Client: An arginine on my target, a bacterial DUF86 domain-containing protein, is modelled against a stretch of my nanobody's CDR3 loop.

The target is: MSNRNDKLLLEDILEASSKILDYTVNMNLDSFFNDEKTKDAVARNFEIIGEASNRISESVKKKNQDIDWIRLRGFRNRIVHDYFGVDFTIVWSIIENNLEELNDKVKQILSNFK

The starting nanobody is: EVQLLESGGGLVQPGGSLRLSCAASGRTFSPIKMAWFRQAPGKERELVSEIHKSGYAKYADSVKGRFTISRDNSKNTLYLQMNSLKPEDTAVYYCNALYLYSFDYDEYWGQGTLVTVSS

Computed backbone of the complex, before any changes:
Amino acid sequence: MSNRNDKLLLEDILEASSKILDYTVNMNLDSFFNDEKTKDAVARNFEIIGEASNRISESVKKKNQDIDWIRLRGFRNRIVHDYFGVDFTIVWSIIENNLEELNDKVKQILSNFK
Amino acid sequence: EVQLLESGGGLVQPGGSLRLSCAASGRTFSPIKMAWFRQAPGKERELVSEIHKSGYAKYADSVKGRFTISRDNSKNTLYLQMNSLKPEDTAVYYCNALYLYSFDYDEYWGQGTLVTVSS
């Protein structure tokens, strides 16, 4: 029961992170910052990532401490509670520097999931 | 630990120029965003200018056209070229740096450097 729920939650994270990467693949900071539709879509998918990551069991989190589950939740909370104060140059930096690594780690977890 | 060391402040006549520097140390990677803030006596600290690691920069309206922010990512150093200085630019100027960590950032401040614009 809980293993099946964790698998579905991990699949949600993989899908949402892949969508963000796809949406931004040919962008730079300037084009991203000036694209309100893409910013909204990116923010929505980060909410999904954060919500799913918050619901994953402690056993999965303990086995995968190289993912910063606490900061993922913190980032989701910032988006949900202060959307108009969100600094999209920071969001871009997260996409550029951290998101592909998260995507790859989640793929690895899923490949080993029973 | 991160340290930010400002330099280049001083006394200058109206219409003059100064160049501020801020050296960041304590990490092997560059801050994702650096900024100059200033605080005049009796006033709140205000953003002067900020610059992203990519070079994307923003300026307060009061300094636009007179101040130029830049950064050298290889030296982790932030600069502010201040031209056409006015008495109202008198303030302590603070360096600010944001270091990306996972899906958030850590924020650091320098001790400040005094700029006085007076006859």
């Amino acid at each position: 029961m809980s293993n099946r729920n964790d698998k579905l939650l991990l699949e949600d994270i993989l899908e949402a992170s892949s969508k963000i990467l796809d949406y931004t693949v040919n962008m730079n900071l300037d084009s991203f910052f000036n694209d309100e539709k893409t910013k909204d879509a990116v923010a929505r998918n980060f909410e999904i990532i954060g919500e799913a990551s918050n619901r994953i069991s402690e056993s999965v989190k303990k086995k995968n401490q190289d993912i910063d589950w606490i900061r993922l939740r913190g980032f989701r909370n910032r988006i949900v509670h202060d959307y108009f104060g969100v600094d999209f140059t920071i969001v871009w930096s997260i996409i550029e520097n951290n998101l592909e690594e998260l995507n790859d780690k989640v793929k690895q977890i899923l490949s080993n999931f029973k | 630990e991160v340290q930010l060391l400002e330099s280049g402040g001083g006394l200058v006549q109206p219409g003059g120029s100064l160049r501020l520097s801020c050296a960041a140390s304590g990490r092997t990677f560059s801050p994702i965003k650096m900024a100059w803030f200033r605080q005049a006596p009796g006033k709140e600290r205000e953003l002067v200018s900020e610059i992203h690691k990519s070079g994307y920069a923003k300026y307060a309206d009061s300094v636009k056209g007179r101040f130029t922010i830049s950064r050298d990512n290889s030296k982790n150093t932030l600069y502010l070229q201040m031209n056409s200085l006015k008495p109202e630019d008198t303030a302590v100027y603070y360096c600010n740096a944001l270091y990306l960590y996972s899906f958030d950032y850590d924020e650091y401040w320098g001790q400040g450097t005094l700029v006085t614009v007076s006859s």

Consultant: That is the target's Arg71, in a mostly helical site. All structures and effects here are model predictions, plausible but unverified. Numbering runs sequentially along each chain, without an antibody scheme. Substituted residues are the binder's, and the partners they touch are the target's.

Client: His52 in CDR2 rests against Leu29 and Thr89 and hydrogen-bonds to Ser93. Does aspartate in place of His52 improve or worsen binding?

Consultant: It greatly worsens predicted binding, and no reliable pose emerges. A short, charged side chain probably suits the greasy Leu29 poorly.

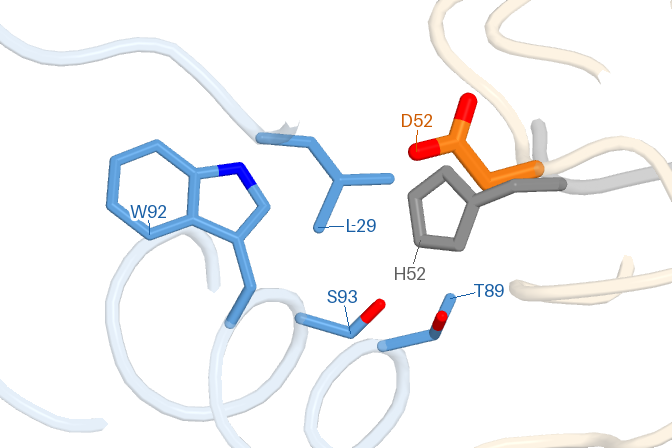
Aspartate in place of His52 near Leu29, Thr89 and Ser93, with the old side chain gray, the new orange and target residues blue. Throughout, dashed lines are the polar contacts of just the one model drawn; some don't hold up in repeat predictions, and the text doesn't count them.

Client: Tyr101 in CDR3 leans on Arg71. Does binding rise with histidine in place of Tyr101?

Consultant: No, it is predicted to stay flat, so we keep the start. Histidine holds the contact and adds a hydrogen bond to Arg71, while the binder's Leu100 leaves Ser93, possibly offsetting that.

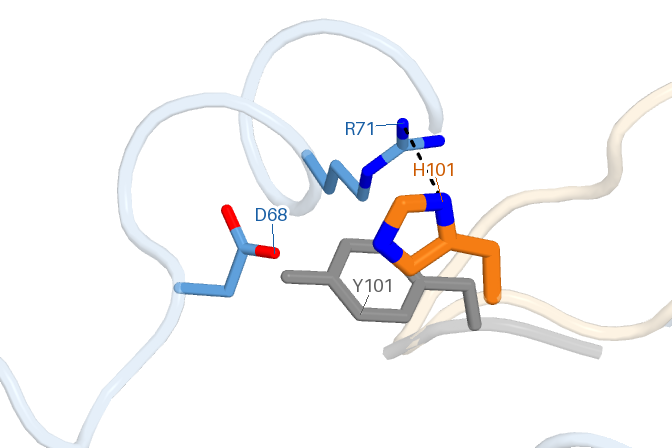
Histidine in place of Tyr101, with Asp68 and Arg71.

Client: Back at Leu29, Thr89 and Ser93, does leucine in place of His52 strengthen or weaken the complex?

Consultant: It weakens the modelled complex. Leucine still meets Leu29 and Thr89 but cannot hydrogen-bond to Ser93, which suggests that packing alone is insufficient.

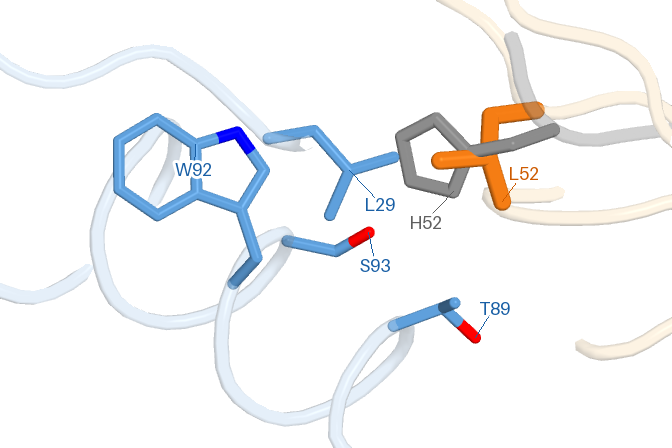
Leucine in place of His52, with Leu29, Thr89 and Ser93.

Client: Phe103 in CDR3 nestles among Phe46, Leu72, Ile94, Asn98 and Leu102. With arginine in place of Phe103, is binding stronger or weaker?

Consultant: Much weaker, by prediction, with no dependable pose. Burying a charge in this largely hydrophobic pocket is probably too costly.

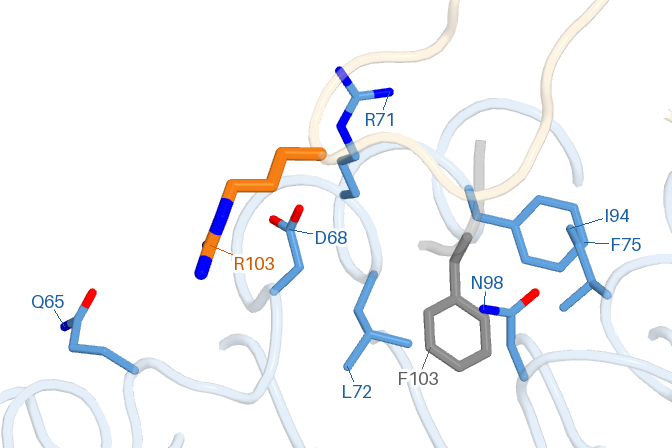
Arginine in place of Phe103, overlaid on the earlier pose, with Arg71, Leu72, Phe75 and Ile94.

Client: Lys58 in CDR2 only grazes Phe33. What happens with leucine in place of Lys58?

Consultant: Predicted binding improves, making this the running best. Leucine also just grazes Phe33, but the binder's Tyr56 gains contact with Asp30, and its Phe103 with Phe75. A nonpolar neighbor may suit Phe33, though the local contacts explain little.

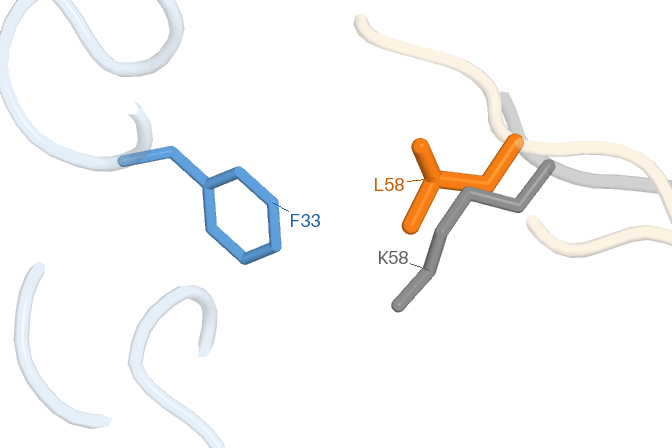
Leucine in place of Lys58, with Phe33.

Client: Tyr56 in CDR2 now lies against Leu29, Asp30 and Phe33. If the running best acquires phenylalanine in place of Tyr56, which way does binding move?

Consultant: Upward, the model suggests, so this substitution joins Leu58 in the running best. The ring keeps the same partners, although the binder's Leu100 loses Ile94. Perhaps the hydroxyl is a burden on this mostly nonpolar patch.

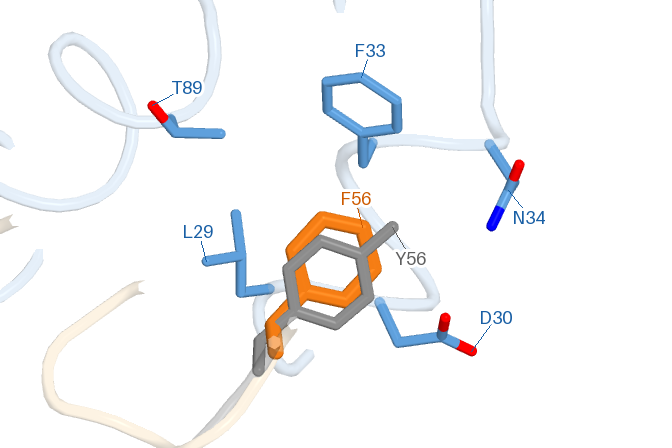
Phenylalanine in place of Tyr56, with Leu29, Asp30 and Phe33.

Client: His52 still touches Leu29 and bonds to Ser93. In this background, does aspartate in place of His52 help or hurt?

Consultant: It hurts predicted binding badly, again leaving no trustworthy pose. The nearby substitutions apparently cannot make up for losing histidine.

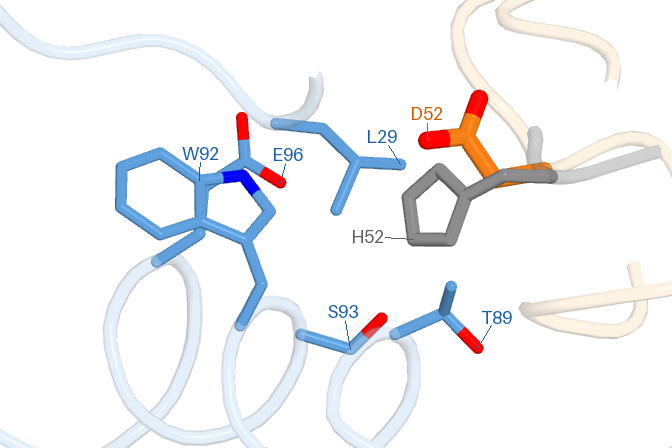
Aspartate in place of His52, with Leu29, Ser93 and Glu96.

Client: Phe103 currently touches Arg71, Leu72, Ile94, Asn98 and Leu102. Does binding rise with aspartate in place of Phe103?

Consultant: No, predicted binding falls steeply, and the pose becomes uncertain. Even with Arg71 nearby, a small acid is probably a poor filler for a greasy pocket.

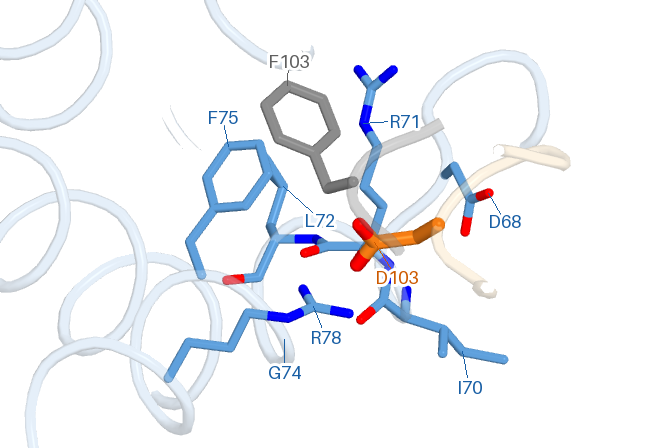
Aspartate in place of Phe103, with Arg71, Leu72 and Phe75.

Client: Tyr101 still leans on Arg71. Does lysine in place of Tyr101 strengthen or weaken the complex?

Consultant: Neither, in the model, so tyrosine stays. Lysine lies along Arg71 despite their like charges, suggesting a tolerant position.

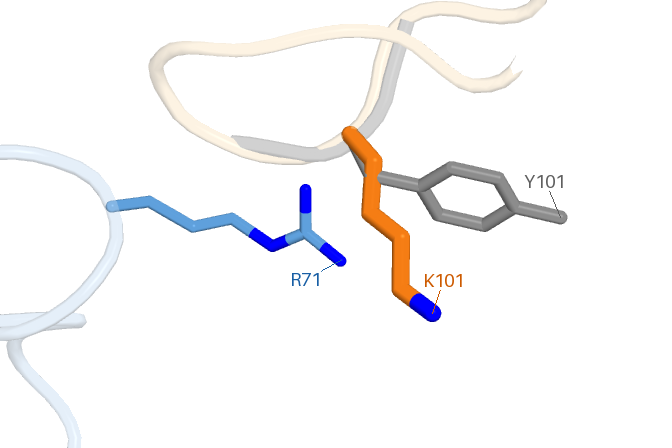
Lysine in place of Tyr101, with Arg71.

Client: Phe56 covers Leu29, Asp30 and Phe33. Is binding stronger or weaker with arginine in place of Phe56?

Consultant: Far weaker, as computed. Arginine reaches Leu29 and Phe33 and forms a salt bridge with Asp30, but the binder's Leu58 loses Phe33. The charge pair seemingly cannot replace an aromatic ring.

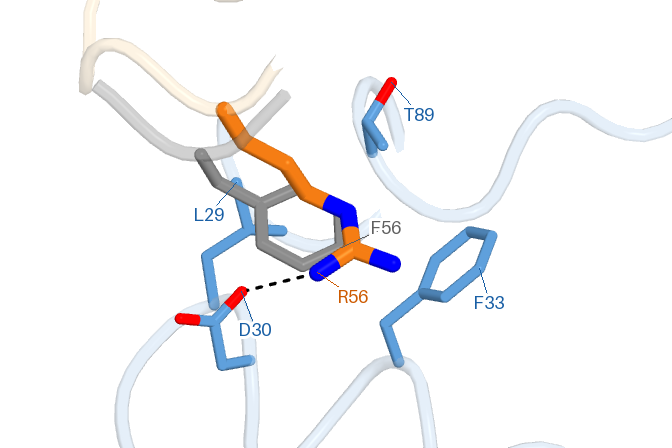
Arginine in place of Phe56, with Leu29, Asp30 and Phe33.

Client: Leu100 in CDR3 sits against Ser93 and Asn97. What happens with tyrosine in place of Leu100?

Consultant: Predicted binding deteriorates sharply. Tyrosine touches Ser93 and Ile94 and hydrogen-bonds to Asn98, but the binder's His52 loses its bond to Ser93. The larger ring may push the surfaces out of register.

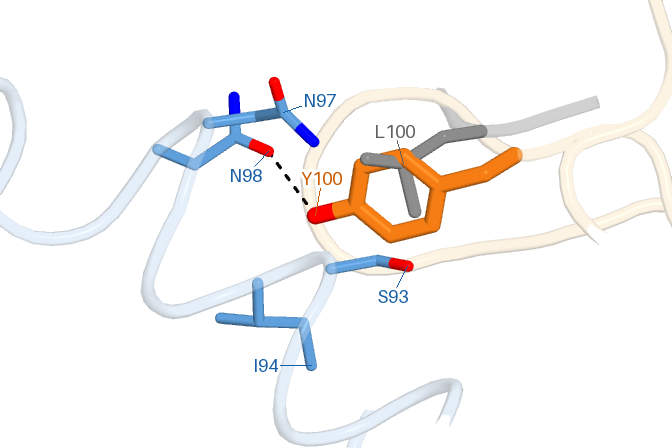
Tyrosine in place of Leu100, with Ser93, Ile94, Asn97 and Asn98.

Client: At that same spot by Ser93 and Asn97, where would asparagine in place of Leu100 move binding?

Consultant: Downward, the model expects. Asparagine bonds to Asn98 but gives up leucine's packing, and the binder's Tyr105 stops resting on Arg78. A moderate-sized nonpolar group seems worth more here than that bond.

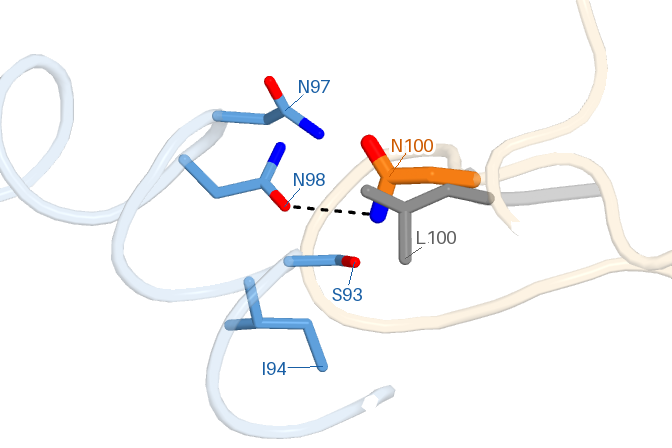
Asparagine in place of Leu100, with Ser93, Asn97 and Asn98.

Client: Returning to the pocket around Leu72, Ile94, Asn98 and Leu102, does leucine in place of Phe103 improve or worsen binding?

Consultant: It worsens predicted binding considerably. Leucine retains only Leu72 and Ile94, so being hydrophobic appears not to be enough.

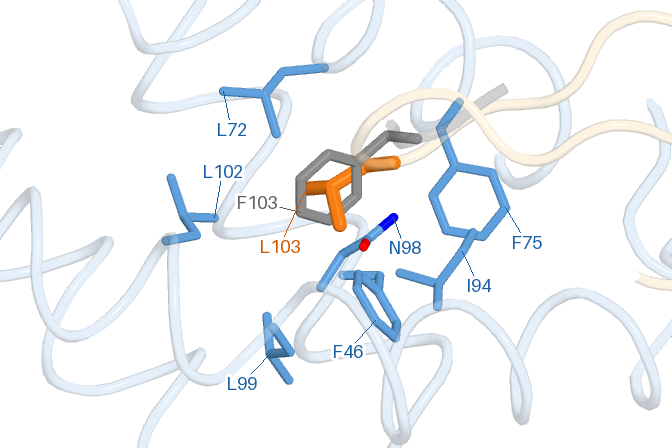
Leucine in place of Phe103, with Leu72, Ile94 and Leu102.

Client: In that same pocket, does binding rise with isoleucine in place of Phe103?

Consultant: No, it is predicted to fall a long way. Yet isoleucine touches Phe46, Leu72, Phe75, Ile94, Asn98 and Leu102, so the contacts don't explain the drop. A flat ring may simply fit more snugly.

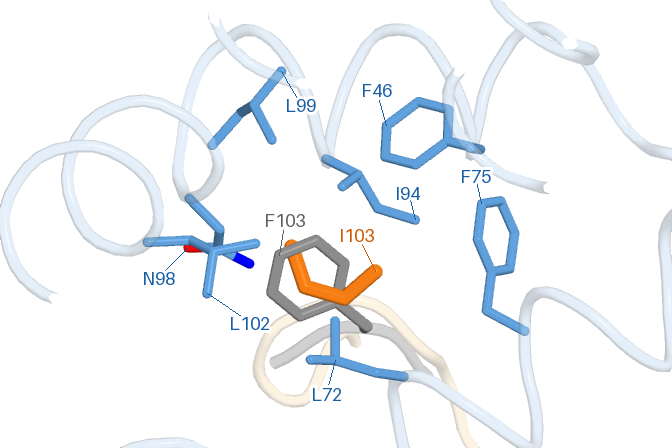
Isoleucine in place of Phe103, with Phe46, Leu72, Phe75 and Ile94.

Client: Does leucine in place of Tyr101, the residue leaning on Arg71, strengthen or weaken the complex?

Consultant: It strengthens the modelled complex and is carried into the running best. Leucine only brushes Arg71, Ile94 and Asn98, while the binder's Leu100 regains Ile94 and its Ser102 leaves Asp68. The gain may come from how the loop settles.

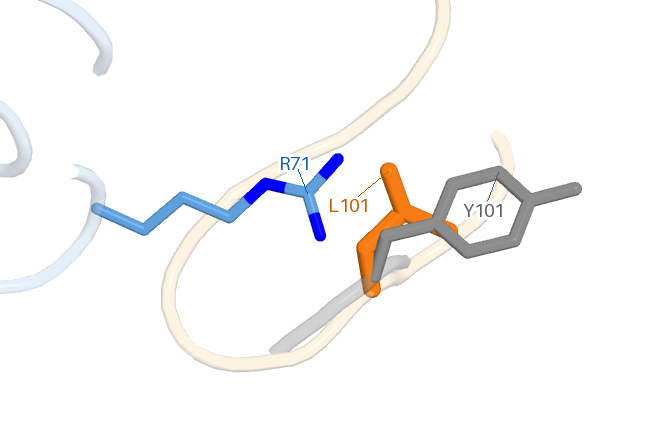
Leucine in place of Tyr101, with Arg71.

Client: Lys33 in CDR1 forms a salt bridge with Asp87 and a hydrogen bond with Thr89. Is binding stronger or weaker with tyrosine in place of Lys33?

Consultant: Much weaker, the model says. Tyrosine bonds to Ser93 and the backbone of Thr89, but the salt bridge is gone. That probably matters, especially since the binder's Glu50 also puts negative charge near Asp87.

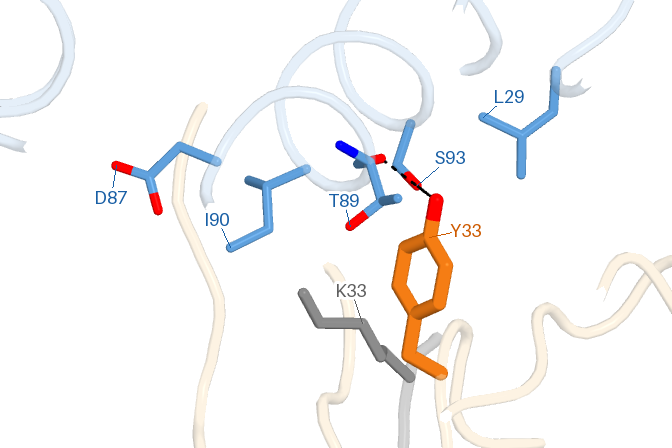
Tyrosine in place of Lys33, with Asp87, Thr89 and Ser93.

Client: Phe56 now reaches Thr89 as well as Leu29, Asp30 and Phe33. What happens with isoleucine in place of Phe56?

Consultant: Expected binding deteriorates severely. Isoleucine makes no lasting contact with the target, presumably lacking the ring's reach and breadth.

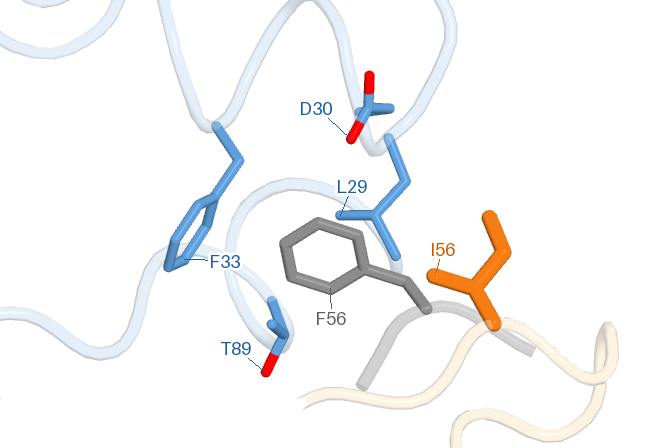
Isoleucine in place of Phe56, with Leu29, Asp30, Phe33 and Thr89.

Client: Ser54 in CDR2 just skims Leu29. Which way would tryptophan in place of Ser54 move binding?

Consultant: Far downward, by prediction. Tryptophan settles on Leu29, but the binder's His52 loses Leu29 and its Phe56 loses Asp30. The bulk likely crowds out its neighbors.

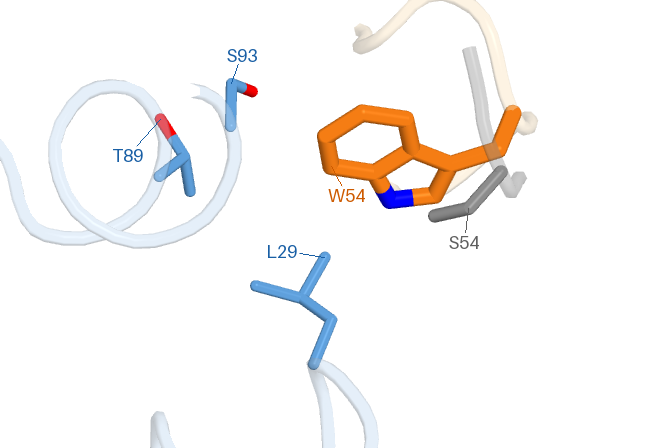
Tryptophan in place of Ser54, with Leu29, Thr89 and Ser93.

Client: Phe103 now contacts Phe46, Leu72, Phe75, Ile94, Leu99 and Leu102, and its backbone hydrogen-bonds to Asn98. Does valine in place of Phe103 improve or worsen binding?

Consultant: It worsens predicted binding greatly. Valine touches only Arg71, Leu72 and Ile94, and the backbone bond disappears. It probably leaves much of the pocket empty.

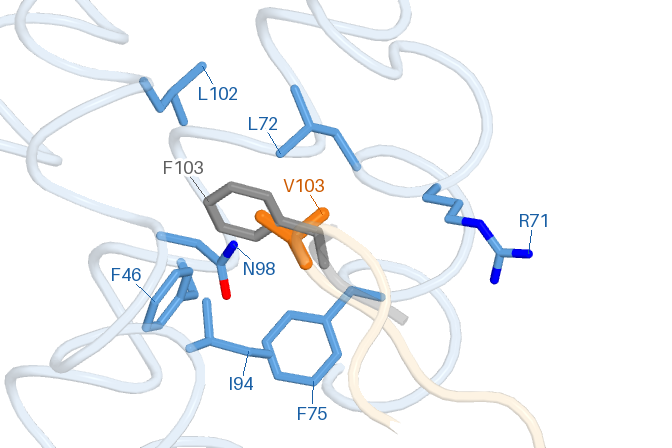
Valine in place of Phe103, with Phe46, Arg71, Leu72 and Ile94.

Client: Which design comes out best overall?

Consultant: The one combining Phe56, Leu58 and Leu101. It is predicted to bind far better than the start, with a confidently modelled interface.

Its sequence is: EVQLLESGGGLVQPGGSLRLSCAASGRTFSPIKMAWFRQAPGKERELVSEIHKSGFALYADSVKGRFTISRDNSKNTLYLQMNSLKPEDTAVYYCNALYLLSFDYDEYWGQGTLVTVSS

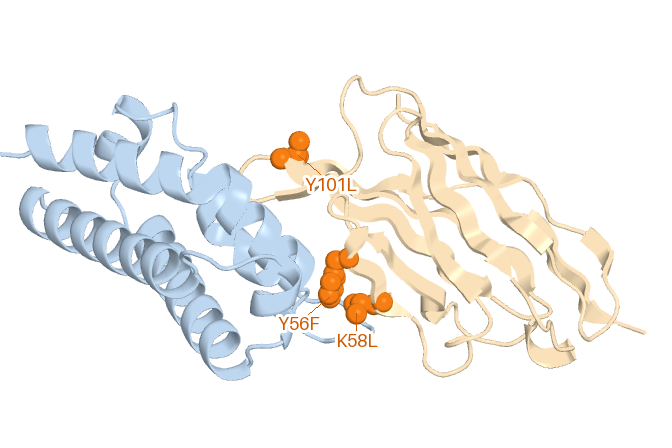
The final complex, with the target pale blue, the binder pale orange and the side chains that differ from the start as orange spheres.

Client: What does this target want from a binder?

Consultant: The predictions favor phenylalanine at binder position 103, filling the pocket around the target's Leu72 and Ile94, and another at 56, over its Leu29 and Phe33. They favor histidine at 52 for Ser93, lysine at 33 for Asp87, and leucine at 58, 100 and the more tolerant 101. The binder's Asp104 pairs with Arg71 and Arg78, and its Tyr105 bonds to Arg78, though neither position is tested.

They disfavor charged or aliphatic replacements for either phenylalanine, aspartate or leucine at 52, bulky rings at 54 and 100, and trading packing or the Asp87 salt bridge for a new hydrogen bond.